# A minibinder against phosphatidylethanolamine-binding protein 1

Target, phosphatidylethanolamine-binding protein 1 from Pancrustacea: MPNIHWNPVVGNYYTLMMVDPDAPSRSDPKFREWRHWLVGNIPGSDASQGETLTAYAGSTPPKGTGLHRYVLLVYKQPGKLTFDEPTLSSTSGKGRGNFSAKKFAAKYKLDLIAGNFFQAQS

Starting minibinder, 68 residues: EEWTDVTRDLDDAPDIVLEVFEEAAARLDPSSRPVRIRLTTRDGVYQFEVRRAPGGDELVDTFSQRLG

Here is the predicted structure of the unmutated complex.
């Protein structure tokens, strides 16, 4: 599990997102963005207290695809939300590709407040 | 207290975060003092404070916010 911190405000809700824009590779990112983790309605800074929409999938990119960037994003929600997104399990890669963080944030009126990234390869 | 002002033609959160860290990496020195970036984008104006983690191997944000 990657590390990211933010300073929550009591009464606010947060969305945590981890995406890989380098899927399947940085040189040919035809599945950009690959969503690795998506949790909404976090009432503080503990993602386990939120509503998981995309179960965490580890940062183990396919062998021979080079270095992938993994971007962590925390957004402030305008309030508690009802998400109409399909829930993606940890056992399926289908539905994770071609995600748009921009469209998702616009749909739910999310305001980016924190971010980090790391790199990995297999 | 000084913020380094940067303007980029960006409107997507992953690109904004990646650009902040690229700018910070170019400005950080061995002292591990934080770098403060104020990034103006099409999506808004963001402030990030970035430093080297203890041990010196990776960068971390220690403060971030959106101004508008």
């Amino acid at each position: 599990m990657p590390n990211i911190h933010w300073n929550p405000v009591v009464g606010n809700y947060y969305t945590l997102m981890m995406v890989d824009p380098d899927a399947p590779s940085r040189s040919d990112p035809k599945f950009r963005e690959w969503r690795h983790w998506l949790v909404g309605n976090i009432p503080g800074s503990d993602a386990s207290q939120g509503e998981t929409l995309t179960a965490y999938a580890g940062s183990t990119p396919p062998k021979g695809t080079g270095l992938h960037r993994y971007v962590l994003l925390v957004y402030k929600q305008p309030g508690k939300l009802t998400f109409d997104e399909p829930t993606l399990s940890s056992t399926s890669g289908k539905g994770r590709g071609n995600f748009s963080a921009k469209k998702f944030a616009a749909k739910y009126k999310l305001d980016l407040i924190a971010g980090n990234f790391f790199q990995a390869q297999s | 207290e000084e913020w380094t002002d940067v303007t980029r033609d960006l409107d997507d959160a992953p690109d904004i975060v990646l650009e902040v860290f690229e700018e910070a990496a170019a400005r950080l020195d061995p002292s591990s003092r934080p770098v403060r970036i104020r990034l103006t984008t099409r999506d808004g104006v963001y402030q990030f404070e970035v430093r080297r983690a203890p041990g010196g191997d990776e960068l971390v944000d220690t403060f971030s916010q959106r101004l508008g």

The site lay mostly on the target's β-strands. Target V19, V71, L73 and Y75 formed a hydrophobic surface beside the strand running from D111 to Q119, with charged residues such as E33, R69 and K102 around it. Helix 1 of the starting binder rested there through A13, P14, V17, L18 and F21, while the binder's sheet met target D111, L112 and I113.

All structures and binding outcomes described here came from computation, and none was measured. Each mutant was made from, and compared with, the best design up to that point, called the baseline.

## Aromatic contacts and the loop before helix 1

The first mutant, F21Y, added a hydroxyl to a helix 1 ring that lay against target N116 and F117. It was predicted to impair binding severely. No reliable pose emerged, so the new contacts were unknown. In this arrangement the hydroxyl may have lacked room or a hydrogen-bond partner.

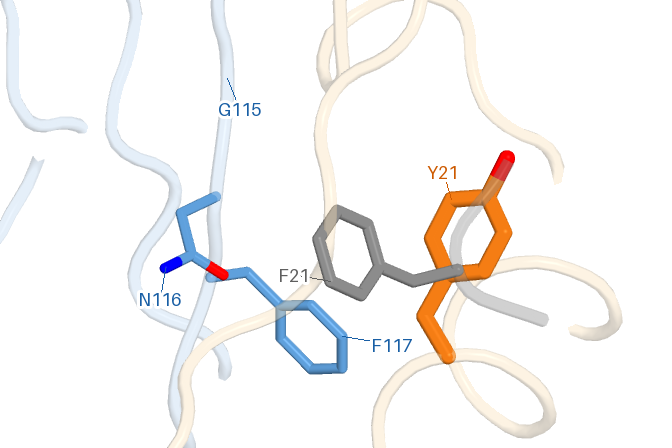
F21Y laid onto the baseline pose, with the old side chain in gray, the new one in orange and target G115, N116 and F117 in blue. Throughout, dashed lines are the polar contacts of just the one model drawn; the text goes by what most predictions agree on, which may be fewer bonds.

Y46F removed the hydroxyl from a strand 3 tyrosine that touched target L112. The modelled interface deteriorated sharply, and the binder could not be placed with confidence. Phenylalanine retains the ring, so the hydroxyl seemed to matter in a way that packing against L112 did not explain.

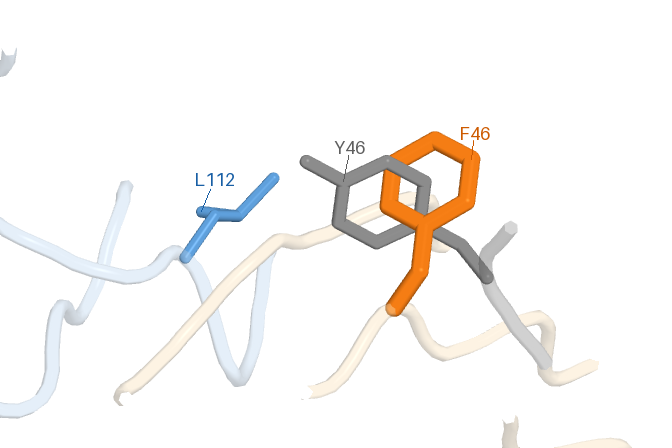
Y46F laid onto the baseline pose, beside target L112.

D11E lengthened an acidic loop residue that leaned on target K102 and formed a salt bridge with it. Predicted binding was essentially unchanged, and the mutation was not kept. E11 preserved both interactions, while binder P14 reached target E33 and binder A13 left target Y75. The loop and the flexible lysine probably absorbed the extra length.

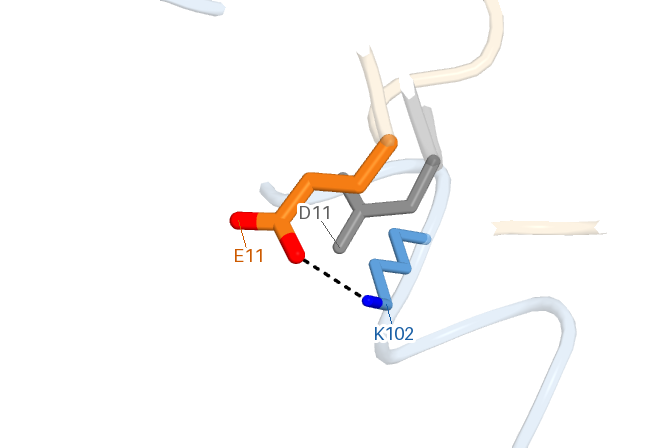
D11E beside target K102.

D11E+Y46F combined the mutations at the residues facing target K102 and L112. The pair was predicted to impair binding greatly and gave no dependable pose. Given the single mutants, Y46F was the likely cause, and the longer acid did not compensate.

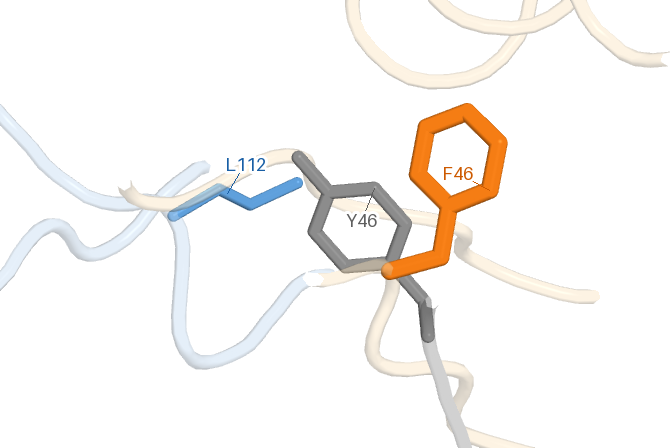
Y46F from D11E+Y46F, laid onto the baseline pose near target L112.

## The central face and its rim

L18F+F48R altered a helix 1 leucine that contacted target R69, V71 and F117, along with a strand 3 phenylalanine that grazed target G115. The modelled interface deteriorated badly, leaving the binder's placement uncertain. A larger ring could have crowded the helix, or arginine could have brought charge into a nonpolar region, but the two effects were not separated.

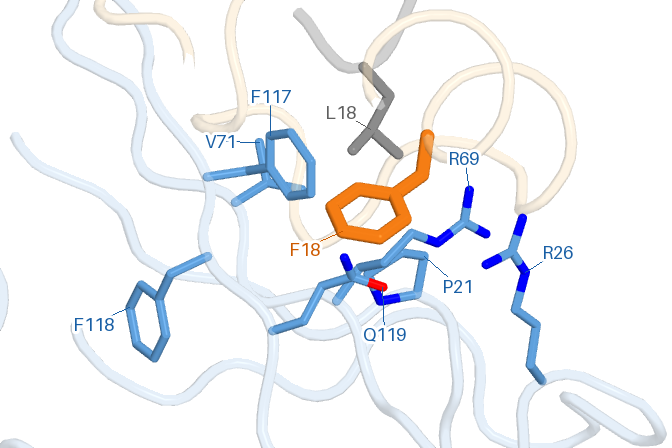
L18F from L18F+F48R, laid onto the baseline pose among target P21, R26, R69, V71, F117, F118 and Q119.

D61L replaced a strand 4 aspartate that only brushed target A114 and G115. This mutation was predicted to impair binding, although L61 did settle against target G115. A bulky hydrophobic side chain may have fitted poorly where the binder's strand approached the target's.

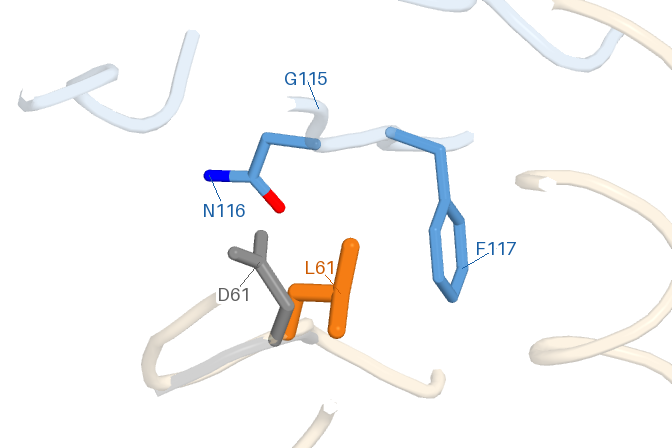
D61L near target G115, N116 and F117, with the old binder laid onto the new pose.

L18V shortened the leucine lying on target R69, V71 and F117. The modelled interface was about as good as before, and the baseline stood. V18 still reached target R69 and F117 but no longer V71, which suggested that this last contact was dispensable.

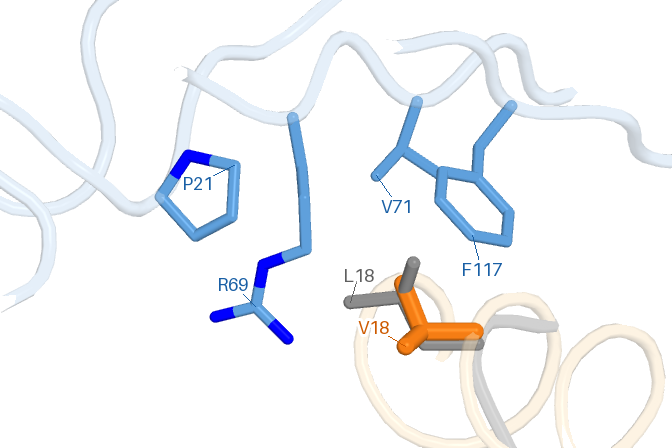
L18V among target P21, R69, V71 and F117.

D11L removed the charge that paired with target K102. Predicted binding held level, so the starting design remained the baseline. L11 lay against the lysine without a salt bridge, and again binder P14 gained target E33 while binder A13 lost target Y75. Since aspartate, glutamate and leucine fared alike, the salt bridge probably contributed little.

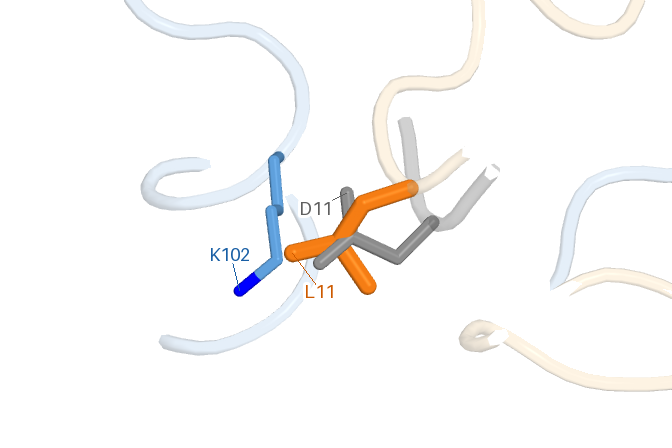
D11L beside target K102.

## Helix 1 and the approach to strand 4

P14L+E58R changed a helix 1 proline that sat against target V19, V71, L73 and A101, and a loop glutamate with no lasting target contact. The pair was predicted to improve binding and became the baseline.

The binder shifted on the target. L14 touched target E33 and V71, and R58 reached target Q119. Along the helix, V17, L18 and F21 gained contacts with target F117, P21 and R69, respectively. Binder D11 lost its hold on target K102, while binder D12 moved away from the like charge of target E33. Broader helix packing and reduced repulsion plausibly both helped, but neither mutation could be credited alone.

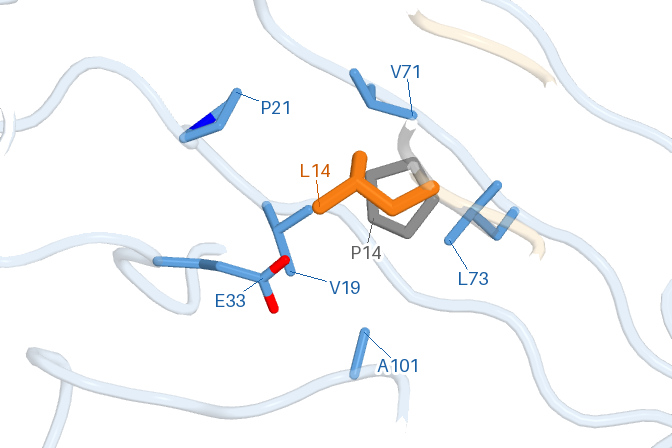
P14L from P14L+E58R, among target V19, P21, E33, V71, L73 and A101.

In F21Y+L59A, the original ring lay on target R69, F117 and Q119, and the strand 4 leucine made glancing contact with target F118 and Q119. The modelled interface deteriorated. Y21 kept its neighbours and hydrogen-bonded to target Q119, but A59 made no persistent contact. Binder L18 gained target V71, whereas binder E22 lost its salt bridge to target R69, and binder V50 and S64 parted from target F117 and G115. The new hydrogen bond apparently failed to offset these losses, which either mutation could have caused.

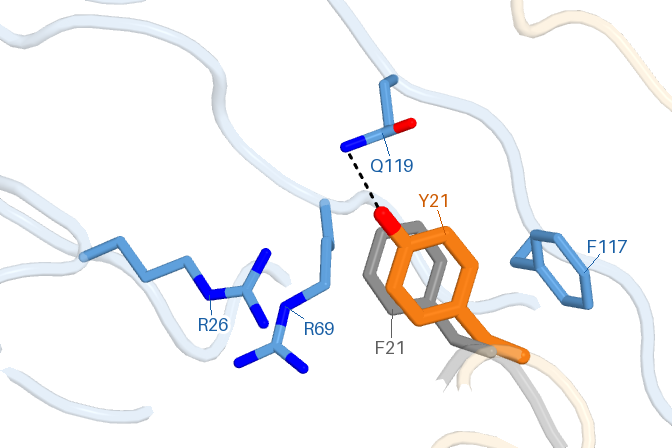
F21Y from F21Y+L59A, among target R26, R69, F117 and Q119.

## The binder's sheet along the target strand

Y46F was next made in the P14L+E58R baseline, where the tyrosine still rested on target L112. Once more it was predicted to impair binding severely, with no trustworthy pose. The apparent need for the hydroxyl had survived the binder's shift.

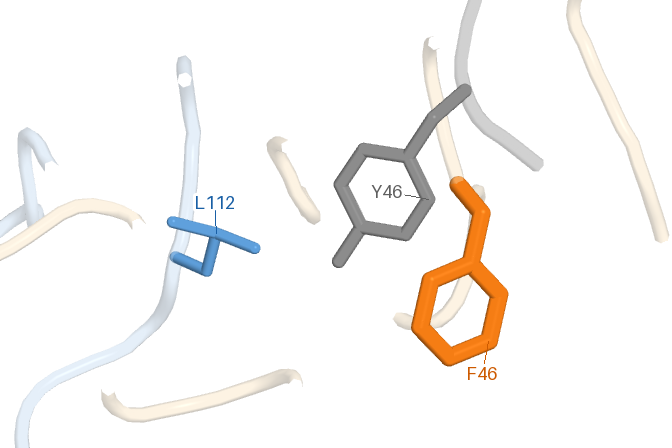
Y46F laid onto the P14L+E58R pose, beside target L112.

T62S took a methyl group from a loop residue in marginal contact with target N116. It made no appreciable difference to predicted binding and was not carried forward. S62 touched the asparagine just as lightly, so the methyl probably did little at the interface.

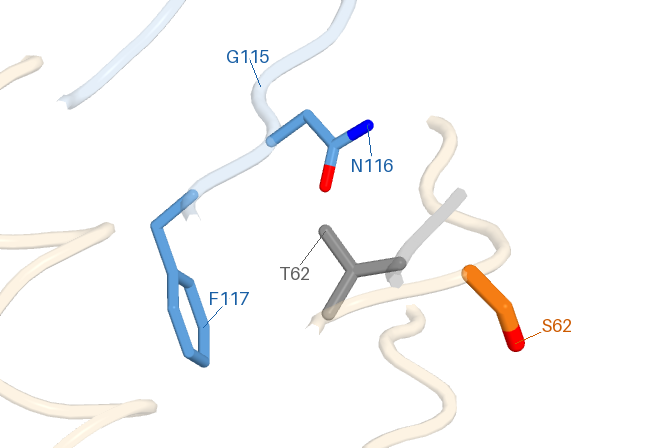
T62S near target G115, N116 and F117.

D61S put a small, neutral side chain in place of the strand 4 aspartate, which in this baseline skimmed target N116 and F117. The modelled interface improved greatly, and P14L+E58R+D61S became the baseline.

S61 packed against target F117, and their backbones formed a hydrogen bond. Binder V17 also gained target G115, and binder S64 hydrogen-bonded to target N116. Serine likely let the two strands come close enough to pair. Leucine had also removed the charge here yet fared worse than aspartate, so small size or polarity seemed important, although that test used the starting design.

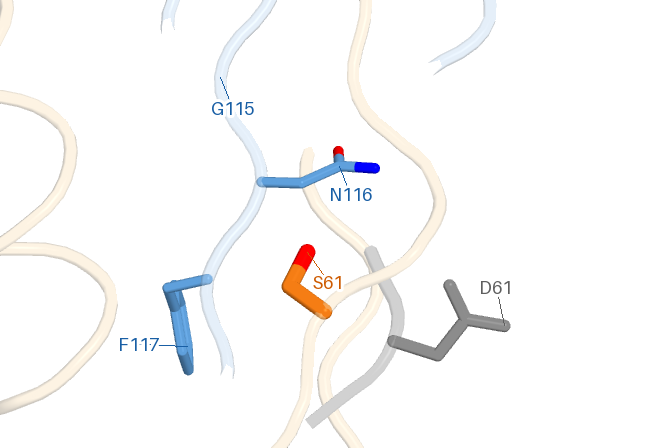
D61S near target G115, N116 and F117.

L59H+V60F changed adjacent strand 4 residues. L59 now hydrogen-bonded through its backbone to target Q119, and V60 rested on target F118. The combination was predicted to impair binding. H59 touched target F118 without the bonds to Q119, while F60 contacted target F117 and F118 and made a backbone hydrogen bond to N116.

Helix 1 gained some hydrophobic contacts, but binder A13 left target L73. The backbone bond between binder S61 and target F117 also disappeared, as did a hydrogen bond from binder Y46 to the backbone of target L112. Together, the ring-bearing replacements probably disturbed the strand pairing more than the added packing could repay.

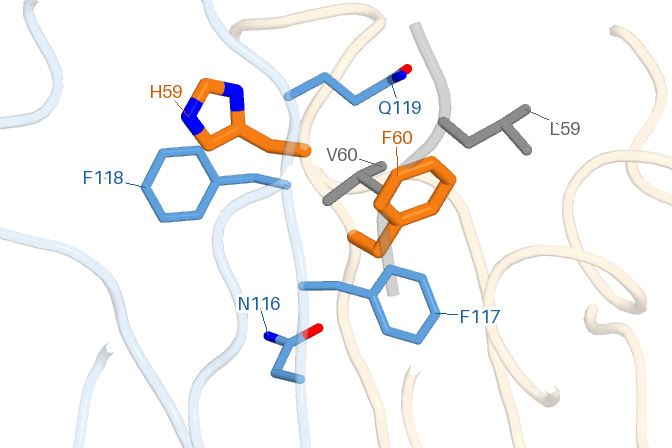
L59H+V60F beside target N116, F117, F118 and Q119.

F48Y added a hydroxyl to the strand 3 ring lying over target G115. A large deterioration of the modelled interface followed. Y48 kept that contact and even hydrogen-bonded to the glycine's backbone, but binder T62 lost its backbone bond to target N116. Binder F21 reached target R26, and target D111 gained both a salt bridge with binder R66 and a like-charged neighbour in binder D43. Making room for the hydroxyl may have displaced the sheet, though the contacts did not fully explain the size of the effect.

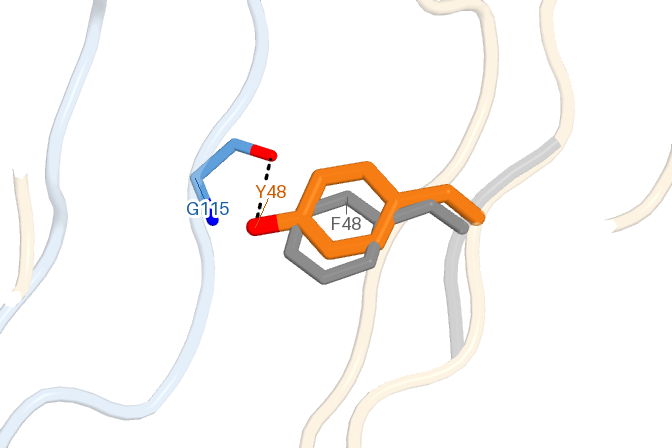
F48Y beside target G115.

R66I replaced a strand 5 arginine that lay against target I113 and shared a backbone hydrogen bond with it. It was predicted to impair binding heavily. I66 had no stable target contact. Binder F63 instead met target L112 and A114 and paired with the backbone of G115, while binder V17 and F48 lost that glycine and binder T62 lost its bond to target N116. The strand appeared to have slipped in register, suggesting that a side chain can matter even where the hydrogen bond belongs to the backbone.

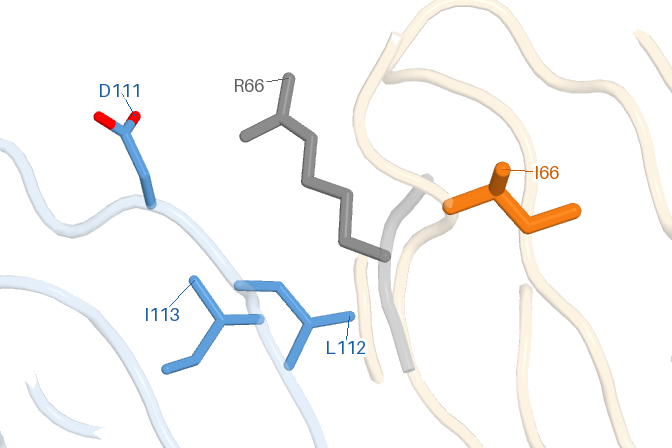
R66I near target D111, L112 and I113.

## The whole interface

The best design was P14L+E58R+D61S, which had a confidently modelled interface and was predicted to bind far better than the starting design.

Its sequence: EEWTDVTRDLDDALDIVLEVFEEAAARLDPSSRPVRIRLTTRDGVYQFEVRRAPGGDRLVSTFSQRLG

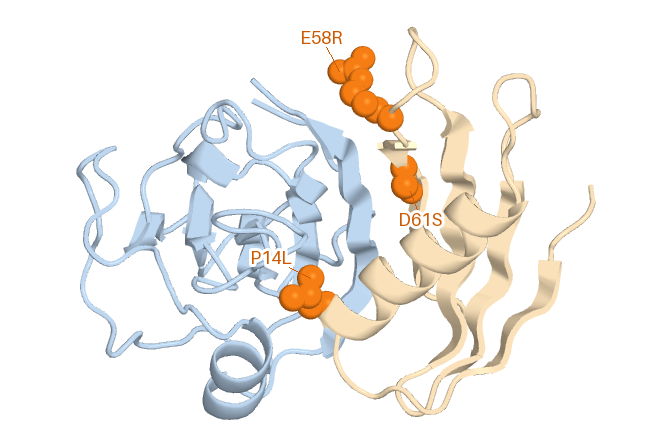
The final complex, with the target in pale blue, the binder in pale orange and the side chains changed by P14L+E58R+D61S as orange spheres.

The predictions favored a hydrophobic helix face, made of binder A13, L14, I16, V17, L18 and F21, over target V71, L73, L112, F117 and their neighbours. At its edge, binder E22 paired with target R26 and R69. L14 and R58 were supported only as a pair. The binder tolerated valine at 18 and glutamate or leucine at 11 in the starting design, and serine at 62 later on.

They also favored close backbone pairing of binder L59, S61 and R66 with target Q119, F117 and I113. The preferred binder side chains along this sheet were a small, neutral serine at 61, arginine at 66 and plain phenylalanine at 48. Position 46 called for tyrosine, whose hydrogen bond to the backbone of target L112 in the final model offered a likely reason.

The changes to avoid, by these predictions, were removing the hydroxyl at binder position 46, adding one at 48 or 21, and placing leucine at 61 or isoleucine at 66. L18F+F48R and L59H+V60F were disfavored as pairs. New hydrogen bonds or extra packing brought no predicted benefit when they came at the cost of the existing contacts along the target strand.